# Nanobody variants against a bacterial TIGR00725 family protein

Target, a bacterial TIGR00725 family protein: MSESSDINKKTSASSACPVAERSGASFAVKSLDSLKIIAVLGGRECDSETYQNAYKVGKEIASRGGILICGGRTGVMEAACKGAVEEGGLTIGILPGNDISNANPYVKIPVPTGIGIARNSIIVRTCSAAIAISGKYGTLSEIAYCFQVGKPVCSLGSWKIDGLKQVSTPEEAVEFAFNLAKYATKVQRNNENL

Starting nanobody, numbered sequentially: QLQLQESGPGLVKPSETLSLTCTVSGGSSTATEIIRGWIRQPPGKGLEWIGHIESSGNTLYNPSLENRVTISVDTSKNQFSLKLSSVTAADTAVYYCARADYIYSEDKDEEKDYRGQGTLVTVSS

Here is the predicted structure of the unmutated complex.
Amino acid sequence: MSESSDINKKTSASSACPVAERSGASFAVKSLDSLKIIAVLGGRECDSETYQNAYKVGKEIASRGGILICGGRTGVMEAACKGAVEEGGLTIGILPGNDISNANPYVKIPVPTGIGIARNSIIVRTCSAAIAISGKYGTLSEIAYCFQVGKPVCSLGSWKIDGLKQVSTPEEAVEFAFNLAKYATKVQRNNENL
Amino acid sequence: QLQLQESGPGLVKPSETLSLTCTVSGGSSTATEIIRGWIRQPPGKGLEWIGHIESSGNTLYNPSLENRVTISVDTSKNQFSLKLSSVTAADTAVYYCARADYIYSEDKDEEKDYRGQGTLVTVSS
Repeated sequence: MSESSDINKKTSASSACPVAERSGASFAVKSLDSLKIIAVLGGRECDSETYQNAYKVGKEIASRGGILICGGRTGVMEAACKGAVEEGGLTIGILPGNDISNANPYVKIPVPTGIGIARNSIIVRTCSAAIAISGKYGTLSEIAYCFQVGKPVCSLGSWKIDGLKQVSTPEEAVEFAFNLAKYATKVQRNNENL
Repeated sequence: QLQLQESGPGLVKPSETLSLTCTVSGGSSTATEIIRGWIRQPPGKGLEWIGHIESSGNTLYNPSLENRVTISVDTSKNQFSLKLSSVTAADTAVYYCARADYIYSEDKDEEKDYRGQGTLVTVSS
């Protein structure tokens, strides 16, 4: 009940706590329009090249002040979370099970759902834009949700389907995601009002 | 081990409906969730995702095909199907059924992927 007062004191910008370097969670409360939550979609298994691509994507998201959201498990998800955390970024894992014990070690905010693969809808609806990296049929489900709700999504070594922007580098993937996150947020709000 | 086999006509006339069935055999699954779907490979092209149906009954379709596609499941026959209406020559392809079984446990997630052998469907007069 009263944890907010302790949190406020611990996050004060006084001489007792250098904010950005100590916590990696030093961020201002922002409006939803300015908040960039970037989804990384991909499988539980990946080869070393895919791992490095996911890691670099995570690092780049964090370096641009974005928040990473993913399924919270292994492979692509873990690599991206690692890259983001090592760059001081925040990572959200939307987990399939009932508790947080199966989150990869780089998930900072684990969210258990108990709804299995249906959690992909939560990931997609929460994000501003998505980057699909490799992956199997579970990753197709996430891509399909992006198309269904009008979220921008690109493919970095993932599926090749109509309407899915293909990118060749982690930097290109993140550039795409951040550039279109503003547009997708605006379009989504207009569609919801109609 | 589960096996998937496509069946249906190999030749379909333009403007008609392509109809395929995937029969699943080889025992029962221990999966907590199942995705059942269809992919195809047109001649000289890469794989194209058609759509899938989740255990909940939720369907998702490739936007380029969504007005023409229906995927359904008949659990009593251990089958699922694809219907693609108003076909043209552009729908000529090898069609594969696919299935992903998800097994969630405390120490690991498992995904077991299955794909059929593929069946050529030619759209021709």

All structures and effects on binding below were computed, and none was tested experimentally.

## E111K/D113G

In the starting binder, the first template, CDR3 residue E111 grazed target R44, K136, Y137 and G138, while D113 rested against K136 and Y137. Introduced together, E111K/D113G lowered the predicted affinity. K111 made a backbone hydrogen bond to target R44, but G113 had no stable contact. Lost packing or a more positive loop beside basic target residues could explain the decline.

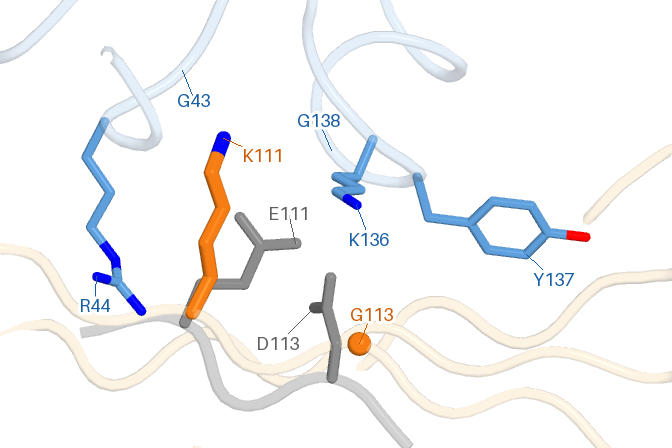
E111K/D113G near target R44, K136 and Y137, with old side chains in gray, new ones in orange and target residues in blue. Throughout, dashed lines are the polar contacts of just the one model drawn; the text counts only contacts that most of the models share.

## N58F/E111V

N58 in CDR2 hydrogen-bonded to target Y145, and binder E111 made only glancing contacts. The N58F/E111V mutant was modelled as equivalent to the template, which was retained. F58 lay against target Y145 and V111 against R44, so new packing may have offset the lost hydrogen bond.

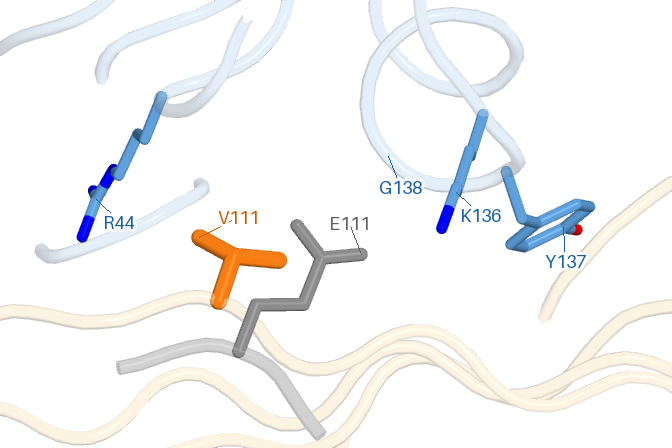
E111V beside target R44, K136, Y137 and G138.

## E33D/N58I

E33 in CDR1 touched target G116 and I117 and hydrogen-bonded to the I117 backbone, while binder N58 bonded to target Y145. Engineered into the template, E33D/N58I tightened predicted binding, and this mutant became the template. D33 kept the backbone bond, I58 only brushed target A118 and Y145, and framework W49 gained contact with target F147. A shorter acid may hold the same bond with less flexibility to lose, but the two mutations were not separated.

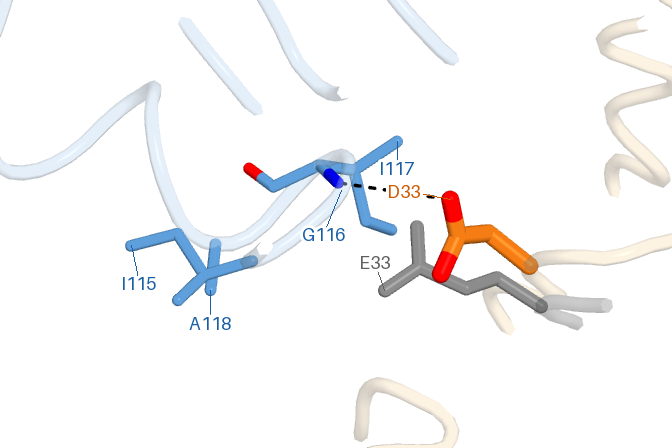
E33D beside target G116, I117 and A118.

## L60Q/K108Y

L60 in CDR2 sat against target A144, Y145 and Q148, and K108 in CDR3 made a backbone hydrogen bond to target R73. With L60Q/K108Y, the computed affinity fell. Q60 still met target A144 and Y145 and hydrogen-bonded to Q148, but Y108 scarcely reached R73, and binder L47 lost contact with target W159. Either a polar amide in a largely nonpolar site or the lost backbone bond could have been responsible.

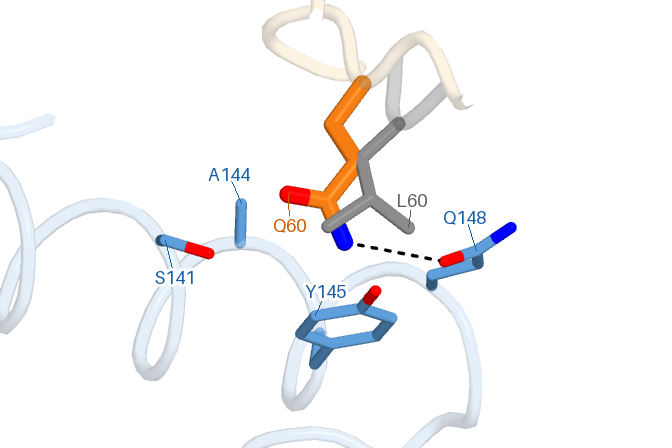
L60Q with target A144, Y145 and Q148.

## L60Y/D109W

Binder L60 covered target A144, Y145 and Q148. D109 in CDR3 lay against target R44 and R73, with a salt bridge to R73 and a hydrogen bond to T74. The L60Y/D109W mutant was predicted to be a much poorer binder. Y60 kept the same neighbors, whereas W109 moved to target P96 and G116, bonding to the P96 backbone. Binder E54 also lost its bond to target Y145, and binder Y104 its contact with P96. Removing the acid from two arginines was probably costly.

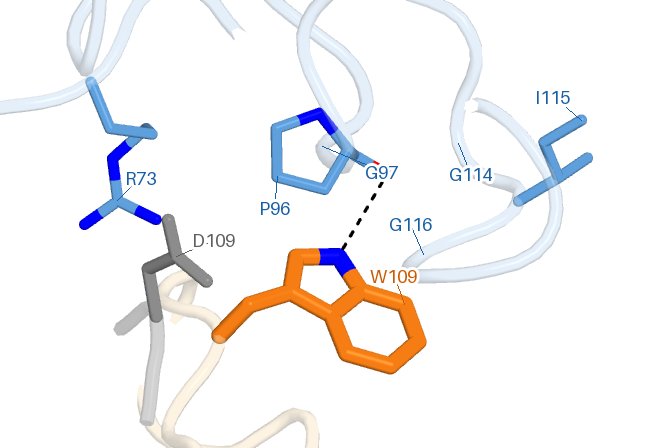
D109W near target R73, P96 and G116, with the old binder superposed on the new pose.

## L60Y

Here binder L60, on the target helix bearing A144, Y145 and Q148, was replaced alone. L60Y loosened modelled binding, though less than the double mutation had, implying that D109W had added its own penalty. Y60 touched the same residues and framework W49 and S64 gained contacts, but binder D113 lost its hold on target K136 and Y137. The larger ring may have shifted how the nanobody sat.

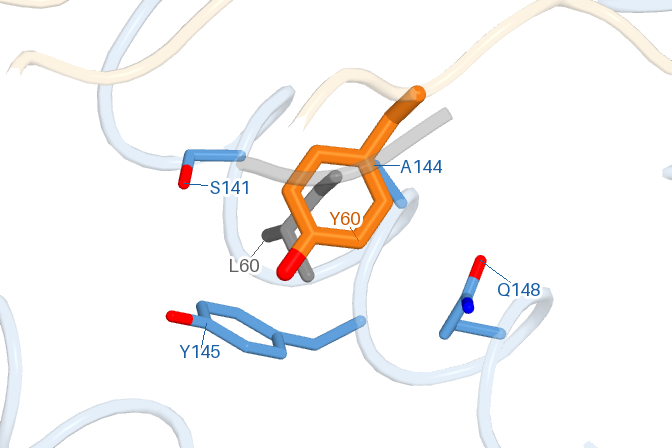
L60Y with target A144, Y145 and Q148.

## E54H/D113I

E54 in CDR2 contacted target I117 and hydrogen-bonded to Y145. Binder D113 touched target K136 and bonded to the Y137 backbone. Introducing E54H/D113I sharply reduced the predicted affinity. The mutant could not be placed reliably on the target, so its contacts offered no explanation. Losing two hydrogen-bonding acids at once was a plausible cause.

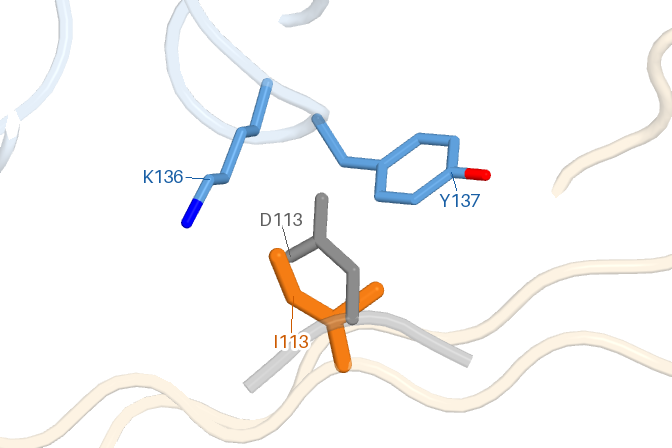
D113I with target K136 and Y137.

## I35Q/D113E

I35 in CDR1 nestled against target I117 and Y137, and binder D113 engaged target K136 and the Y137 backbone. The I35Q/D113E mutant behaved as a weaker binder in the model. Q35 traded its packing for a hydrogen bond to target S141. E113 kept the aspartate's contacts, although binder E111 lost a bond to the target G138 backbone. The new polar contact may have been poor compensation for hydrophobic packing, or the longer acid may have disturbed the loop.

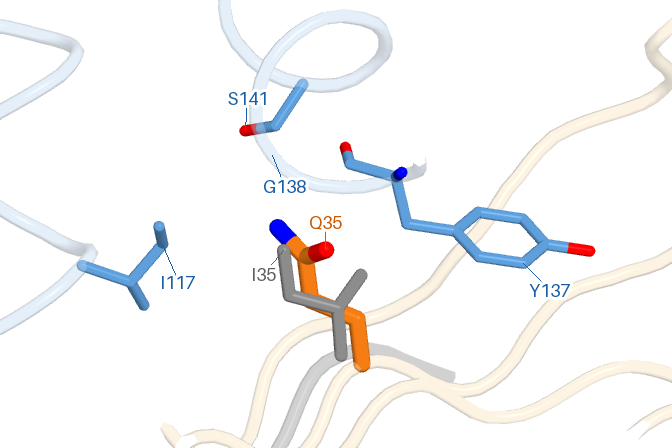
I35Q among target I117, Y137 and S141.

## D33F

Binder D33 touched target I117 and hydrogen-bonded to its backbone. Placed in the template, D33F greatly weakened predicted binding. F33 still touched I117, but the bond was gone. Binder I35 and L47 also lost contact with target I117 and W159, respectively, and binder D113 lost its bond to Y137. The carboxylate at 33 therefore seemed to help position the wider interface, a role that a nonpolar ring could not fill.

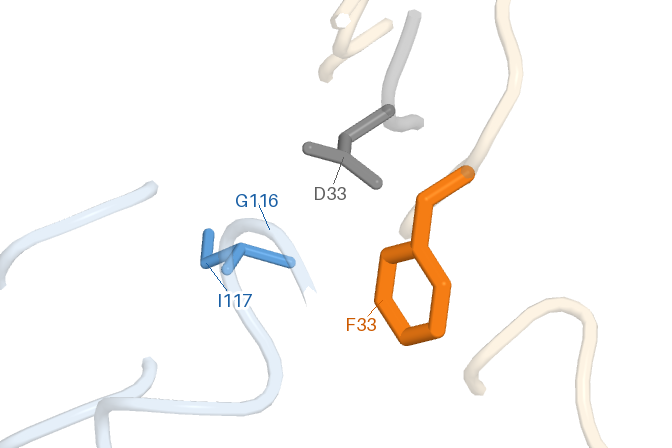
D33F beside target G116 and I117.

## I35V/D109W

Binder I35 contacted target I117 and Y137, while binder D109 engaged target R44, R73 and T74. Together, I35V/D109W gave a lower computed affinity. V35 hardly reached target I117, and W109 lay against R73 and P96 without a salt bridge. Both the shorter reach of valine and the missing charge may have contributed.

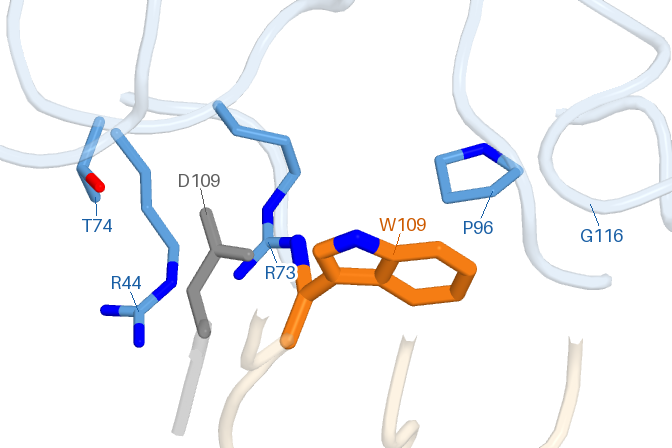
D109W near target R44, R73, T74 and P96.

## Y104I/D109E

In CDR3, Y104 leaned on target R73 and P96, and D109 paired with R73 and hydrogen-bonded to target T74. The Y104I/D109E mutant was computed to bind less well than the template. I104 touched target P96 and G116, while E109 formed salt bridges with target R73 and R119 but lost the T74 bond. Binder I35 also slipped off target Y137. The added charge pairing apparently did not make up for the missing ring or the altered geometry.

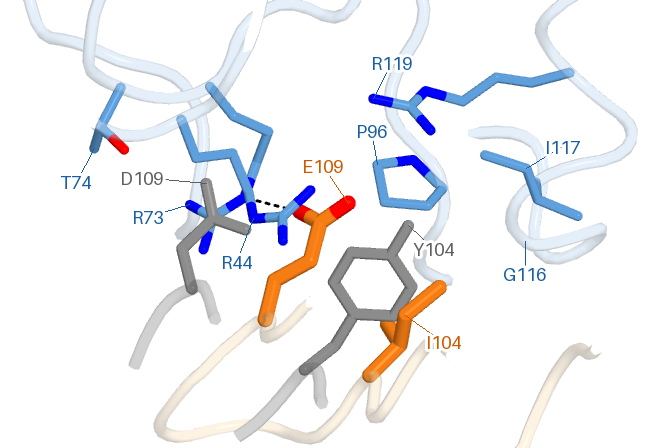
Y104I/D109E with target R44, R73, P96, G116 and R119.

## T32D/Y102F

T32 in CDR1 had no lasting target contact. Y102 in CDR3 rested on target I117 and G138 and hydrogen-bonded to the G138 backbone. Built into the template, T32D/Y102F strengthened predicted binding, and both mutations were carried forward. F102 kept the packing without the bond, D32 made no stable contact, and binder E111 gained a salt bridge to target R44. The hydroxyl appeared dispensable, but whether its removal or the added negative charge helped was unresolved.

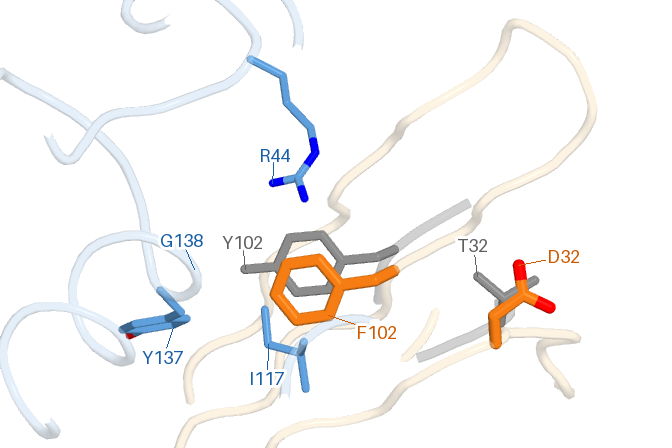
T32D/Y102F with target R44, I117, Y137 and G138.

## D33E

In the new template, binder D33 touched target G116 and I117 and bonded to the I117 backbone. Restoring glutamate with D33E conserved the modelled affinity, and the template kept D33. E33 made the same contacts, although some elsewhere lapsed, including the bridge from binder E111 to target R44. The backbone bond seemed to matter more than the length of the acid, which cast doubt on E33D as the source of the E33D/N58I gain.

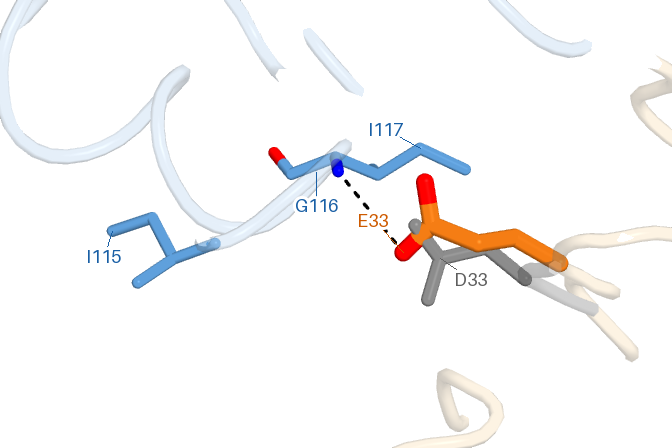
D33E beside target I115, G116 and I117.

## H52N

H52 in CDR2 lay against target S141. The H52N mutant behaved as an improved binder in the prediction and became the template. N52 contacted target Y137 and hydrogen-bonded to it. The smaller amide probably fitted this spot better than the imidazole, giving the target tyrosine a polar partner.

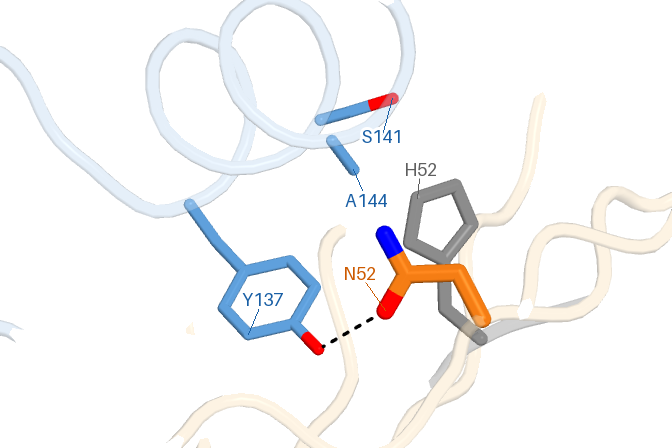
H52N with target Y137, S141 and A144.

## E54D/E106S

Binder E54 spanned target I117 and Y145, hydrogen-bonding to the latter, while E106 in CDR3 only skimmed target N102. Engineered into the template, E54D/E106S loosened predicted binding severely and was not kept. D54 lost Y145 and barely reached I117, and S106 remained marginal. Binder N52 also let go of target Y137, and binder Y61 lost its backbone bond to target Q148. Aspartate was probably too short to anchor CDR2, although E54D was not examined alone.

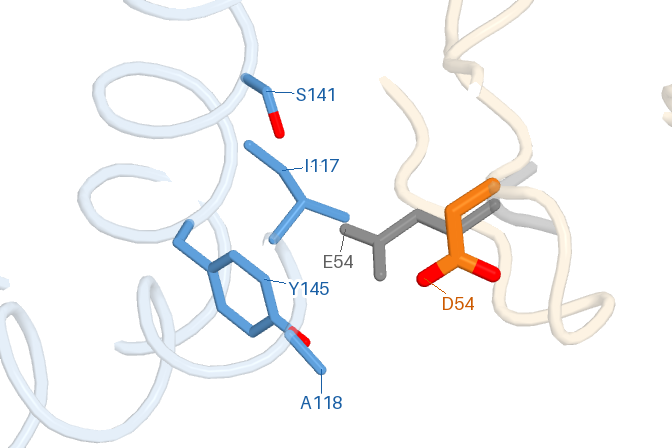
E54D near target I117, S141 and Y145.

## The resulting design and the target's preferences

The best design carried T32D/E33D/H52N/N58I/Y102F and was predicted to bind far better than the starting nanobody.

Final sequence: QLQLQESGPGLVKPSETLSLTCTVSGGSSTADDIIRGWIRQPPGKGLEWIGNIESSGITLYNPSLENRVTISVDTSKNQFSLKLSSVTAADTAVYYCARADFIYSEDKDEEKDYRGQGTLVTVSS

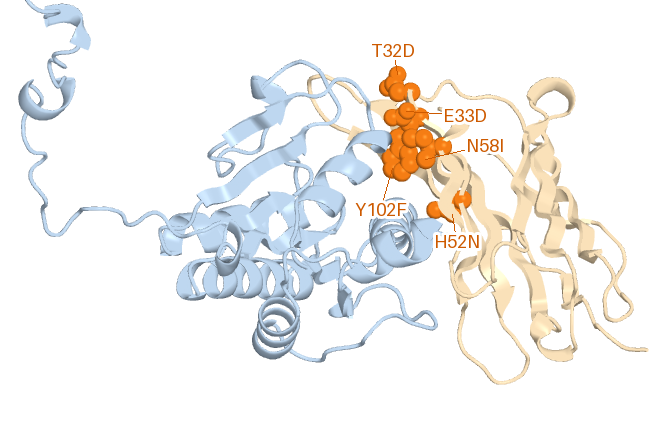
The final complex, with the target in pale blue, the binder in pale orange and side chains that differ from the start as orange spheres.

The predictions favored nonpolar packing around target I117 and Y137, supplied by binder I35, A98, A100 and F102, with Y104 on nearby target P96 and G116. Binder W49, L60 and P63 covered the target helix from L140 to Q148, and leucine suited position 60 better than tyrosine.

They also favored polar groups with the reach to meet specific partners: either acid at binder 33 for the target I117 backbone, asparagine at 52 for Y137, and glutamate at 54 for Y145. In CDR3, aspartate at 109 faced target R44 and R73, and aspartate at 113 met target K136 and Y137. Binder positions 58 and 111 appeared more permissive, accepting hydrophobic residues.

The clearest changes to avoid, according to the models, were phenylalanine at binder 33 and tyrosine at 60. Paired mutations argued less directly against removing the acids at 54, 109 and 113 or altering their length, making I35 smaller or polar, making L60 polar, and giving up the ring at 104. An added hydrogen bond or salt bridge often failed to improve predicted binding when existing contacts were lost alongside it.